Swapping Residues in a Nanobody Against an Actinomycetota N-Acetyltransferase

The target is an N-acetyltransferase from Actinomycetota.

Target sequence: MASGRPSGARSTAPEERSPVESNPSSVVLETDRLVLRTLVPADLDALAALYADPEVRRYFPDGTRTRKETREELDWIIDVYYGRYGYGLWATVLKETGAFIGRCGLLPWEIEGRTEVEVAYLLDRSHWGRGLATEAARAIAGHAFATLPVDRLICLIDPENSASRNVATRLGMSLLWKDYVDEYGTCDVYALPRDGVLL

Starting nanobody, numbered sequentially along the chain: QVQLVESGGGLVQPGGSLRLSCVASGFSSSYFSSNWFRQAPGKEREFVAGVRAKDGSTYYADSVKGRFTVSRDDAKNTVYLQMNSLKPEDTGVYYCKRERRSPGMFLWGQGTQVTVSS

Co-folded model of the target and the binder:
Amino acid sequence: MASGRPSGARSTAPEERSPVESNPSSVVLETDRLVLRTLVPADLDALAALYADPEVRRYFPDGTRTRKETREELDWIIDVYYGRYGYGLWATVLKETGAFIGRCGLLPWEIEGRTEVEVAYLLDRSHWGRGLATEAARAIAGHAFATLPVDRLICLIDPENSASRNVATRLGMSLLWKDYVDEYGTCDVYALPRDGVLL
Amino acid sequence: QVQLVESGGGLVQPGGSLRLSCVASGFSSSYFSSNWFRQAPGKEREFVAGVRAKDGSTYYADSVKGRFTVSRDDAKNTVYLQMNSLKPEDTGVYYCKRERRSPGMFLWGQGTQVTVSS
Repeated sequence: MASGRPSGARSTAPEERSPVESNPSSVVLETDRLVLRTLVPADLDALAALYADPEVRRYFPDGTRTRKETREELDWIIDVYYGRYGYGLWATVLKETGAFIGRCGLLPWEIEGRTEVEVAYLLDRSHWGRGLATEAARAIAGHAFATLPVDRLICLIDPENSASRNVATRLGMSLLWKDYVDEYGTCDVYALPRDGVLL
Repeated sequence: QVQLVESGGGLVQPGGSLRLSCVASGFSSSYFSSNWFRQAPGKEREFVAGVRAKDGSTYYADSVKGRFTVSRDDAKNTVYLQMNSLKPEDTGVYYCKRERRSPGMFLWGQGTQVTVSS
């Protein structure tokens, strides 16, 4: 089981998109207030600031990340997730300001011999409490069902992370497994079947 | 290219030994746990042994404890499985998995065949 549990709808400081990037980010989806676009190497400083915040990482068993560790994750997202799966974690940008406010998207998992796709959301702390994680997650779920041959989506949530659970509940997810245990600890697994999407 | 490649499998007599290697390329495996799994024909893939990313501690399935040793060489981005006192029950395809929890990131190798028979 995963340290990759979506943790808190709350997240850290934004960063601006580089206008001169030669392999520009691709917009994956938009919501009323957000643009979700592919991450690019120029996003490293913003992602590193997000991952260095202990409150943002509160429910992640491995804690905060250094800049070097964040670069390794960013390279993985670009090379492995985008390259092999065609999805992954996306830069989450607030339309009003153009600021990078978090990363949200889709992660592949293998759980109990079954391939699953997780809806993941993480925003900087200054943007918590505004419904933005739910807005992103809802759009991501719709995108996933429109583009992937999956019969359901999951969230892996620390039992004490009520904010993340509330997002999953607002999506219409139901508890699939309570206290699922792996070598990394305990999480609750929520699921949303394809025909259960609340648009 | 990001990949994991297992090697070192083969045919061995009961009581013999093999050493499997799992080489990661195209990424730094800092903060990845490294786990070995195996799958016998007609059975589900099962855990064998692992090395935790956090502290380098090792852990083993009961069926292999005392006979198998997992180790890693960070400079070579390689994880090893030393298998001693092999039994026919150890026969299967051995897979290396590297995984990290935050966010969830994982990669499987393609596997290497181990056959223990007289």

Nothing here has been measured: the structures are computed, and each effect comes from comparing how a structure prediction model rates the interface before and after a swap.

1. Problem. The starting design is the first reference. In its CDR3, S102 hydrogen-bonds to the target's D62, F106 covers P108, W109 and E110, and L107 rests against W76. What happens with S102T + F106A + L107I?

Solution. Predicted binding is weaker, and the model settles on no pose firm enough to show new contacts. Alanine is much smaller than phenylalanine and probably leaves greasy target surface uncovered, but with three swaps made together, none can be singled out.

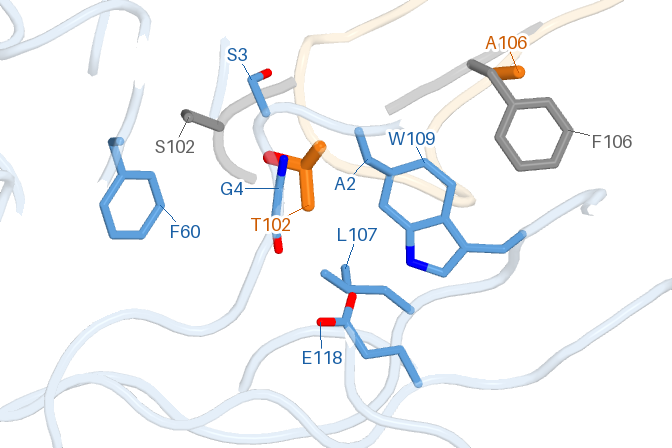
S102T and F106A modelled on the reference pose, with the old side chains gray, the new ones orange and target residues such as F60, L107 and W109 blue. In every panel, a dashed line is a polar contact in that particular model; the text goes by what most predictions agree on, which may be fewer bonds.

2. Problem. The next trial is S30H + F106L + L107W. S30, in CDR1, has no lasting contact with the target, while F106 and L107 hold the places just described. Can a bulkier residue at 107 make up for a slimmer one at 106?

Solution. It does not appear to: predicted binding drops below the reference, again without a pose to trust. Leucine is greasy but has no aromatic ring to set against the target's W109, which may be part of the loss. The trial cannot separate the three swaps.

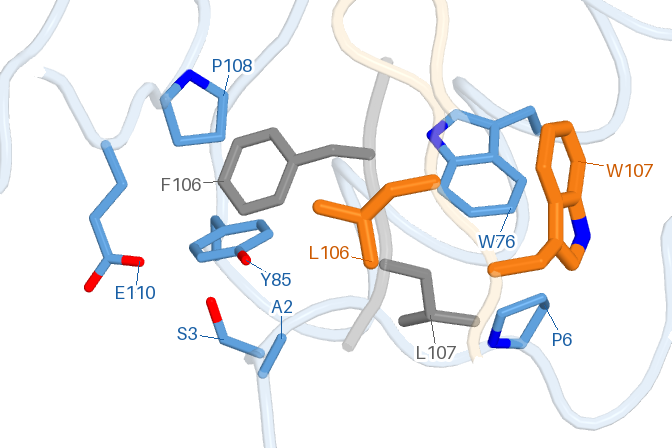
F106L and L107W near the target's W76, P108 and E110.

3. Problem. Now take F27L + S28R + F106Y. In CDR1, F27 lies against the target's W76 and S28 only grazes E72; F106 is the CDR3 aromatic over P108 and W109. Does a positive charge near E72 pay for the other two changes?

Solution. The reference stays ahead, with the variant's predicted binding weaker and its pose uncertain. Arginine could in principle attract E72, so charge alone does not account for the result. Losing the ring at 27 is one plausible cause among three.

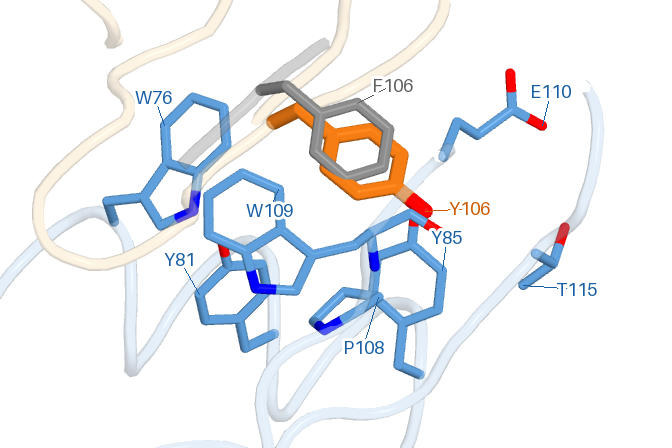
F106Y beside the target's W76, P108, W109 and E110.

4. Problem. R101 sits in CDR3, where its side chain hydrogen-bonds to the backbone of the target's Y184 and lies against that residue. What does R101D do, reversing the charge?

Solution. Weaker predicted binding is the answer, and no reliable contacts replace the old ones. The target has two acids, D182 and E183, right beside Y184, so a negative aspartate here is likely to be repelled where a positive arginine is welcome.

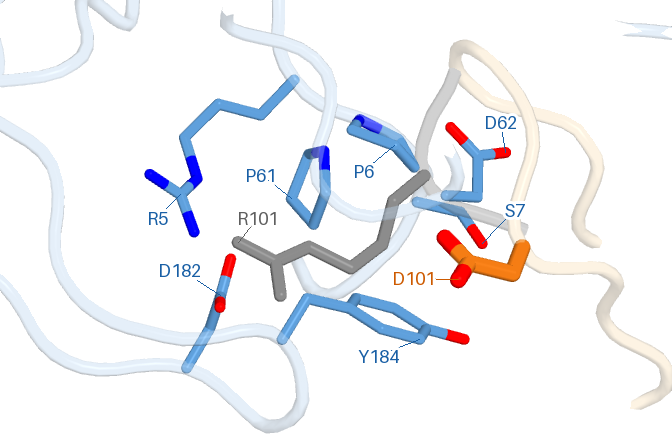
R101D near the target's D62, D182 and Y184.

5. Problem. S102T appeared earlier in company; here it stands alone. S102 hydrogen-bonds to the target's D62, and its backbone bonds to R65. What does one extra methyl group change?

Solution. Almost nothing: predicted binding is about level, and the reference is kept. T102 holds both hydrogen bonds and adds contact with F60 and P61. The pose shifts, R52 gains contact with E183, and S33 loses its hydrogen bond to Y184. Gains and losses may simply cancel. The drop in the first trial therefore looks more likely to involve its other two swaps.

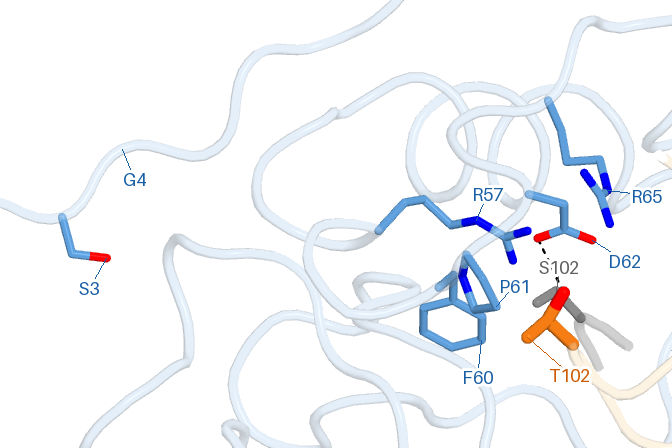
S102T near the target's F60, P61, D62 and R65.

6. Problem. S33, in CDR1, hydrogen-bonds to the target's Y184 and touches it. S33N offers a longer polar side chain. Does the added reach help?

Solution. Predicted binding is essentially unchanged, so the reference stands. N33 now bonds to both E183 and Y184, but Y59 in CDR2 loses its own hydrogen bond to E183. One polar contact seems to have been traded for another.

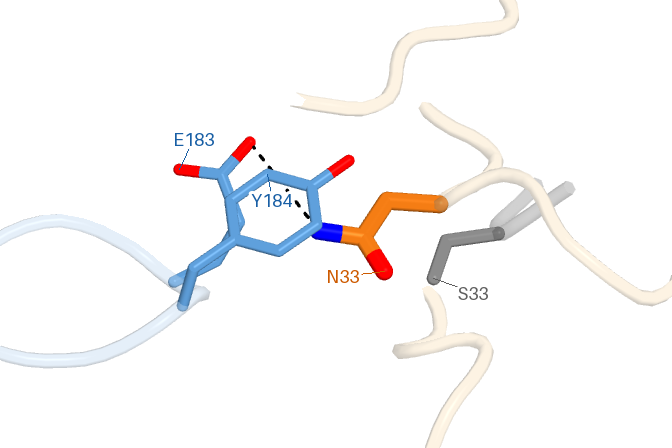
S33N beside the target's E183 and Y184.

7. Problem. Consider S30K + G104S + L107G. S30 has no steady partner, G104 hydrogen-bonds through its backbone to the target's Y81, and L107 rests on W76. What becomes of the interface?

Solution. It is predicted to bind more weakly than the reference, and the model offers no dependable pose. Glycine has no side chain to lay against W76, which probably hurts, though the other two swaps may contribute.

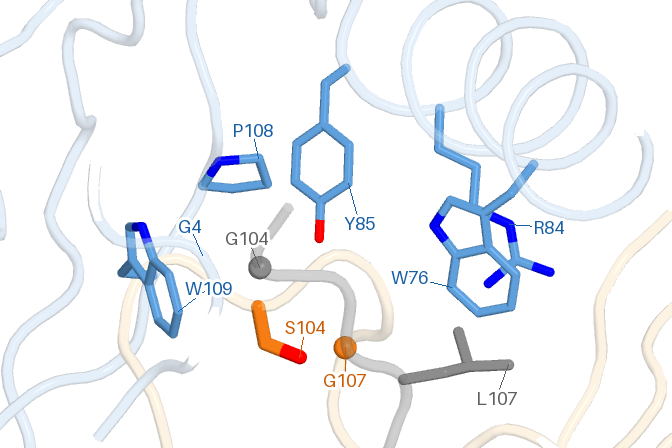
G104S and L107G modelled on the reference pose, near the target's W76, P108 and W109.

8. Problem. L107 has so far changed only alongside other residues. L107N tests it alone, replacing a greasy side chain against the target's W76 with a polar one of similar size. Does size suffice?

Solution. Apparently not, since predicted binding is weaker and the contacts cannot be read with confidence. The likely reason is polarity: asparagine gives up water-shedding contact with the tryptophan.

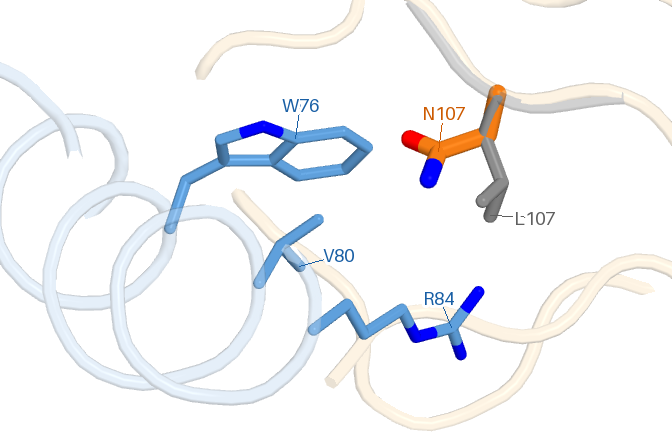
L107N modelled on the reference pose, near the target's W76, V80 and R84.

9. Problem. F27L also returns by itself. F27 lies in CDR1 against the target's W76. Leucine is still greasy, so is the aromatic ring needed?

Solution. The prediction suggests that it is: binding comes out weaker, with no settled pose. Leucine keeps the greasy character but loses the flat ring, which probably suits a tryptophan better. This swap alone could account for a loss like that of the third trial.

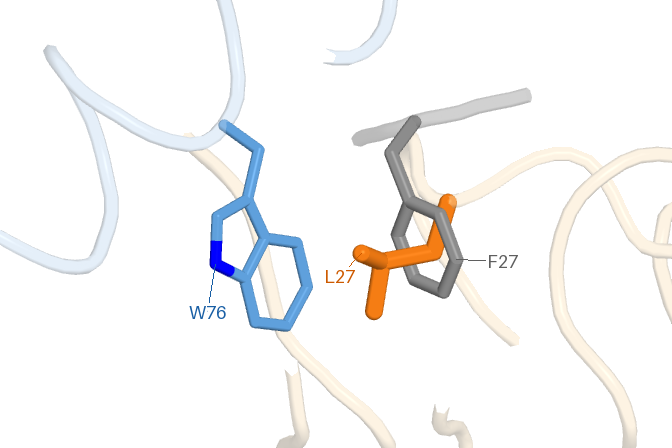
F27L beside the target's W76.

10. Problem. Position 102 comes up once more, with S102N. The serine bonds to the target's D62 through its side chain and to R65 through its backbone. Will asparagine behave like threonine?

Solution. This time predicted binding is stronger, and the design with N102 becomes the reference. The backbone bond to R65 remains and contact with F60 appears, while the bond to D62 is lost. Since threonine also reached F60 without a gain, these contacts do not explain the improvement.

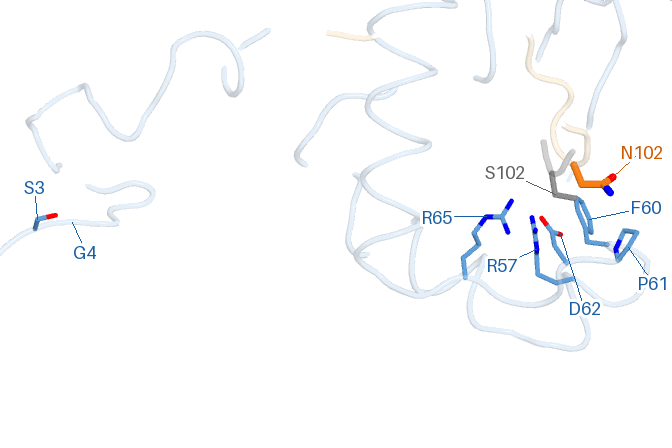
S102N near the target's F60, P61, D62 and R65.

11. Problem. On the new reference, try S29L + Y31T + F106Y. S29 has no steady contact, Y31 bonds to and touches the target's E69, and F106 covers P108, W109 and E110. How do the three fare together?

Solution. Badly: predicted binding is far weaker, and no pose can be trusted. Threonine is much smaller than tyrosine and may give up the contact with E69, but the trial does not show which swap does the damage.

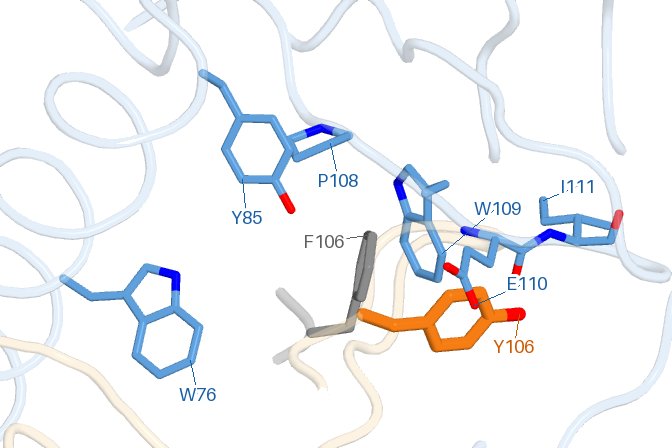
F106Y modelled on the reference pose, near the target's W76, P108, W109 and E110.

12. Problem. F106G removes the CDR3 side chain over the target's P108, W109 and E110 altogether, and changes nothing else. How much does that side chain matter?

Solution. Enough that predicted binding is weaker without it, and the model no longer commits to a pose. The simplest inference is that the target's W109 and P108 lose their greasy cover.

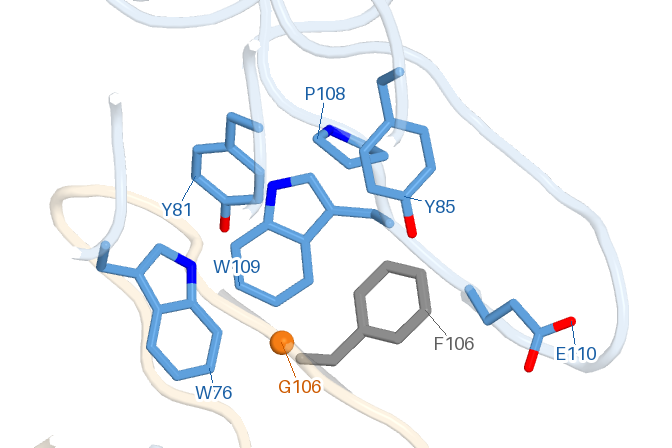
F106G near the target's W76, P108, W109 and E110.

13. Problem. Y31T + G104P + F106Y keeps two swaps from the eleventh trial and adds a proline. In the reference, Y31 meets the target's E69, G104 bonds to Y81 through its backbone, and F106 covers P108, W109 and E110. Does the new company matter?

Solution. Predicted binding is far stronger, and this design becomes the reference. P104 keeps the backbone bond to Y81 and touches the target's L107 and W109; T31 bonds to E72, and Y106 stays on W109 and E110. The pose shifts, bringing R100 to E69 and E72, and R101's backbone to R65. Contacts from V2 to W76, S33 to E183 and M105 to Y81 disappear. Proline's added greasy surface probably helps, though the three swaps arrive together.

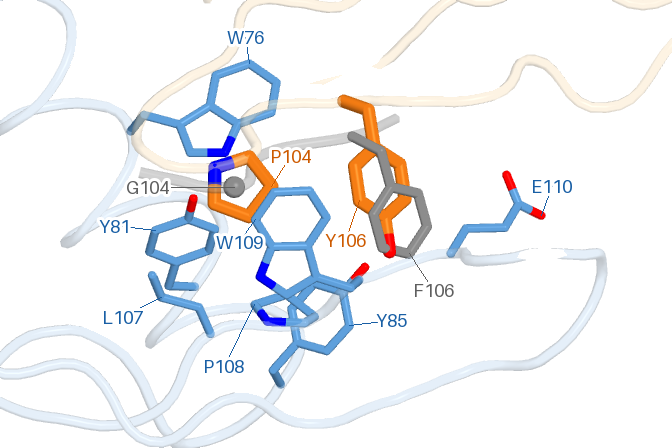
G104P and F106Y near the target's Y81, L107, W109 and E110.

14. Problem. S29L now goes onto this reference by itself. S29, in CDR1, still has no steady contact. Is a greasy side chain useful there?

Solution. Yes, by prediction: binding is stronger, and L29 enters the reference. It rests against the target's W76, a natural partner for a greasy side chain. F27 gains D75 and D79, and V2's backbone bonds to D79. In exchange, V2 leaves V80, R100 loses its salt bridge with E72, and W108 its hydrogen bond to E110. This design differs from that of the eleventh trial only by P104, so with the other swaps in place, proline accounts for a large predicted gain.

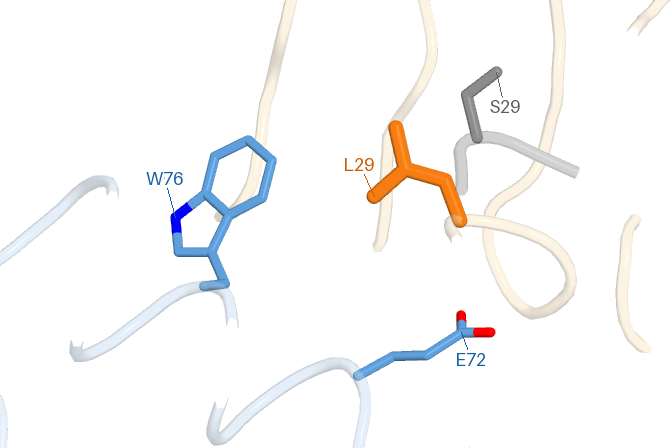
S29L near the target's E72 and W76.

15. Problem. Y106 makes only glancing contact with the target's W76 in the current reference. Y106S keeps a hydroxyl group but discards the ring. Is the ring still needed?

Solution. Predicted binding is far weaker, so Y106 stays. S106 grazes W76 much as before, and the one listed loss is P103's contact with L89. Those contacts hardly explain so large a drop; the missing aromatic bulk is a reasonable suspect.

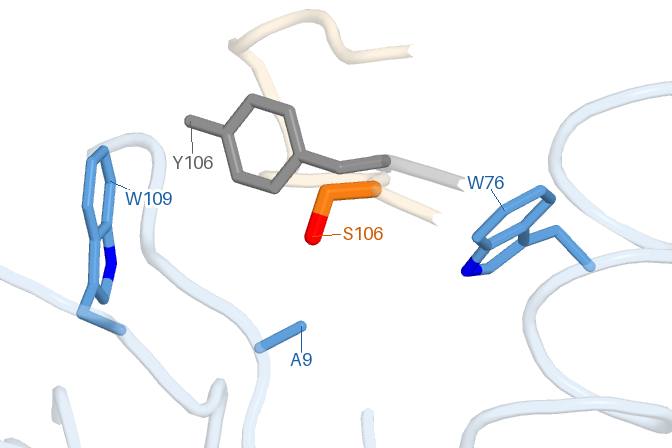
Y106S near the target's W76 and W109.

The overall best is therefore the design from the fourteenth trial, carrying S29L, Y31T, S102N, G104P and F106Y. Its predicted binding is far stronger than the starting design's.

Final sequence: QVQLVESGGGLVQPGGSLRLSCVASGFSLSTFSSNWFRQAPGKEREFVAGVRAKDGSTYYADSVKGRFTVSRDDAKNTVYLQMNSLKPEDTGVYYCKRERRNPPMYLWGQGTQVTVSS

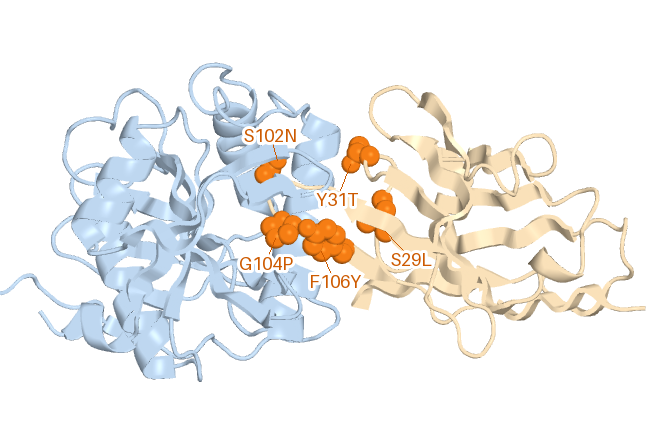
The whole final complex, with the target pale blue, the nanobody pale orange and the side chains that differ from the start shown as orange spheres.

What does this target want from a binder? The predictions favor greasy and aromatic side chains around its W76: phenylalanine at 27, leucine at 29 and leucine at 107. Leucine at 27 and asparagine at 107 each weaken the prediction alone; isoleucine, tryptophan and glycine at 107 fail only in company, so their own effects stay open. Position 106 favors a large aromatic. Glycine and serine there are each weaker alone, and tyrosine works in the final design beside P104. That proline, against the target's L107 and W109, has the clearest support of the CDR3 changes made in company.

Near the target's acids, positive charge suits the binder. R101 is worth keeping, and in the final model it forms a salt bridge with D182, while R100 pairs with E73 and K54 with E69, though neither of those two was tested by a swap. At 102, asparagine is favored and threonine is neutral, for reasons the contacts leave unclear. Position 33 tolerates serine or asparagine. Threonine at 31 belongs to the best design, but its own share is unknown. What to avoid is an acid at 101, a polar residue at 107, and the loss of the ring at 27 or 106.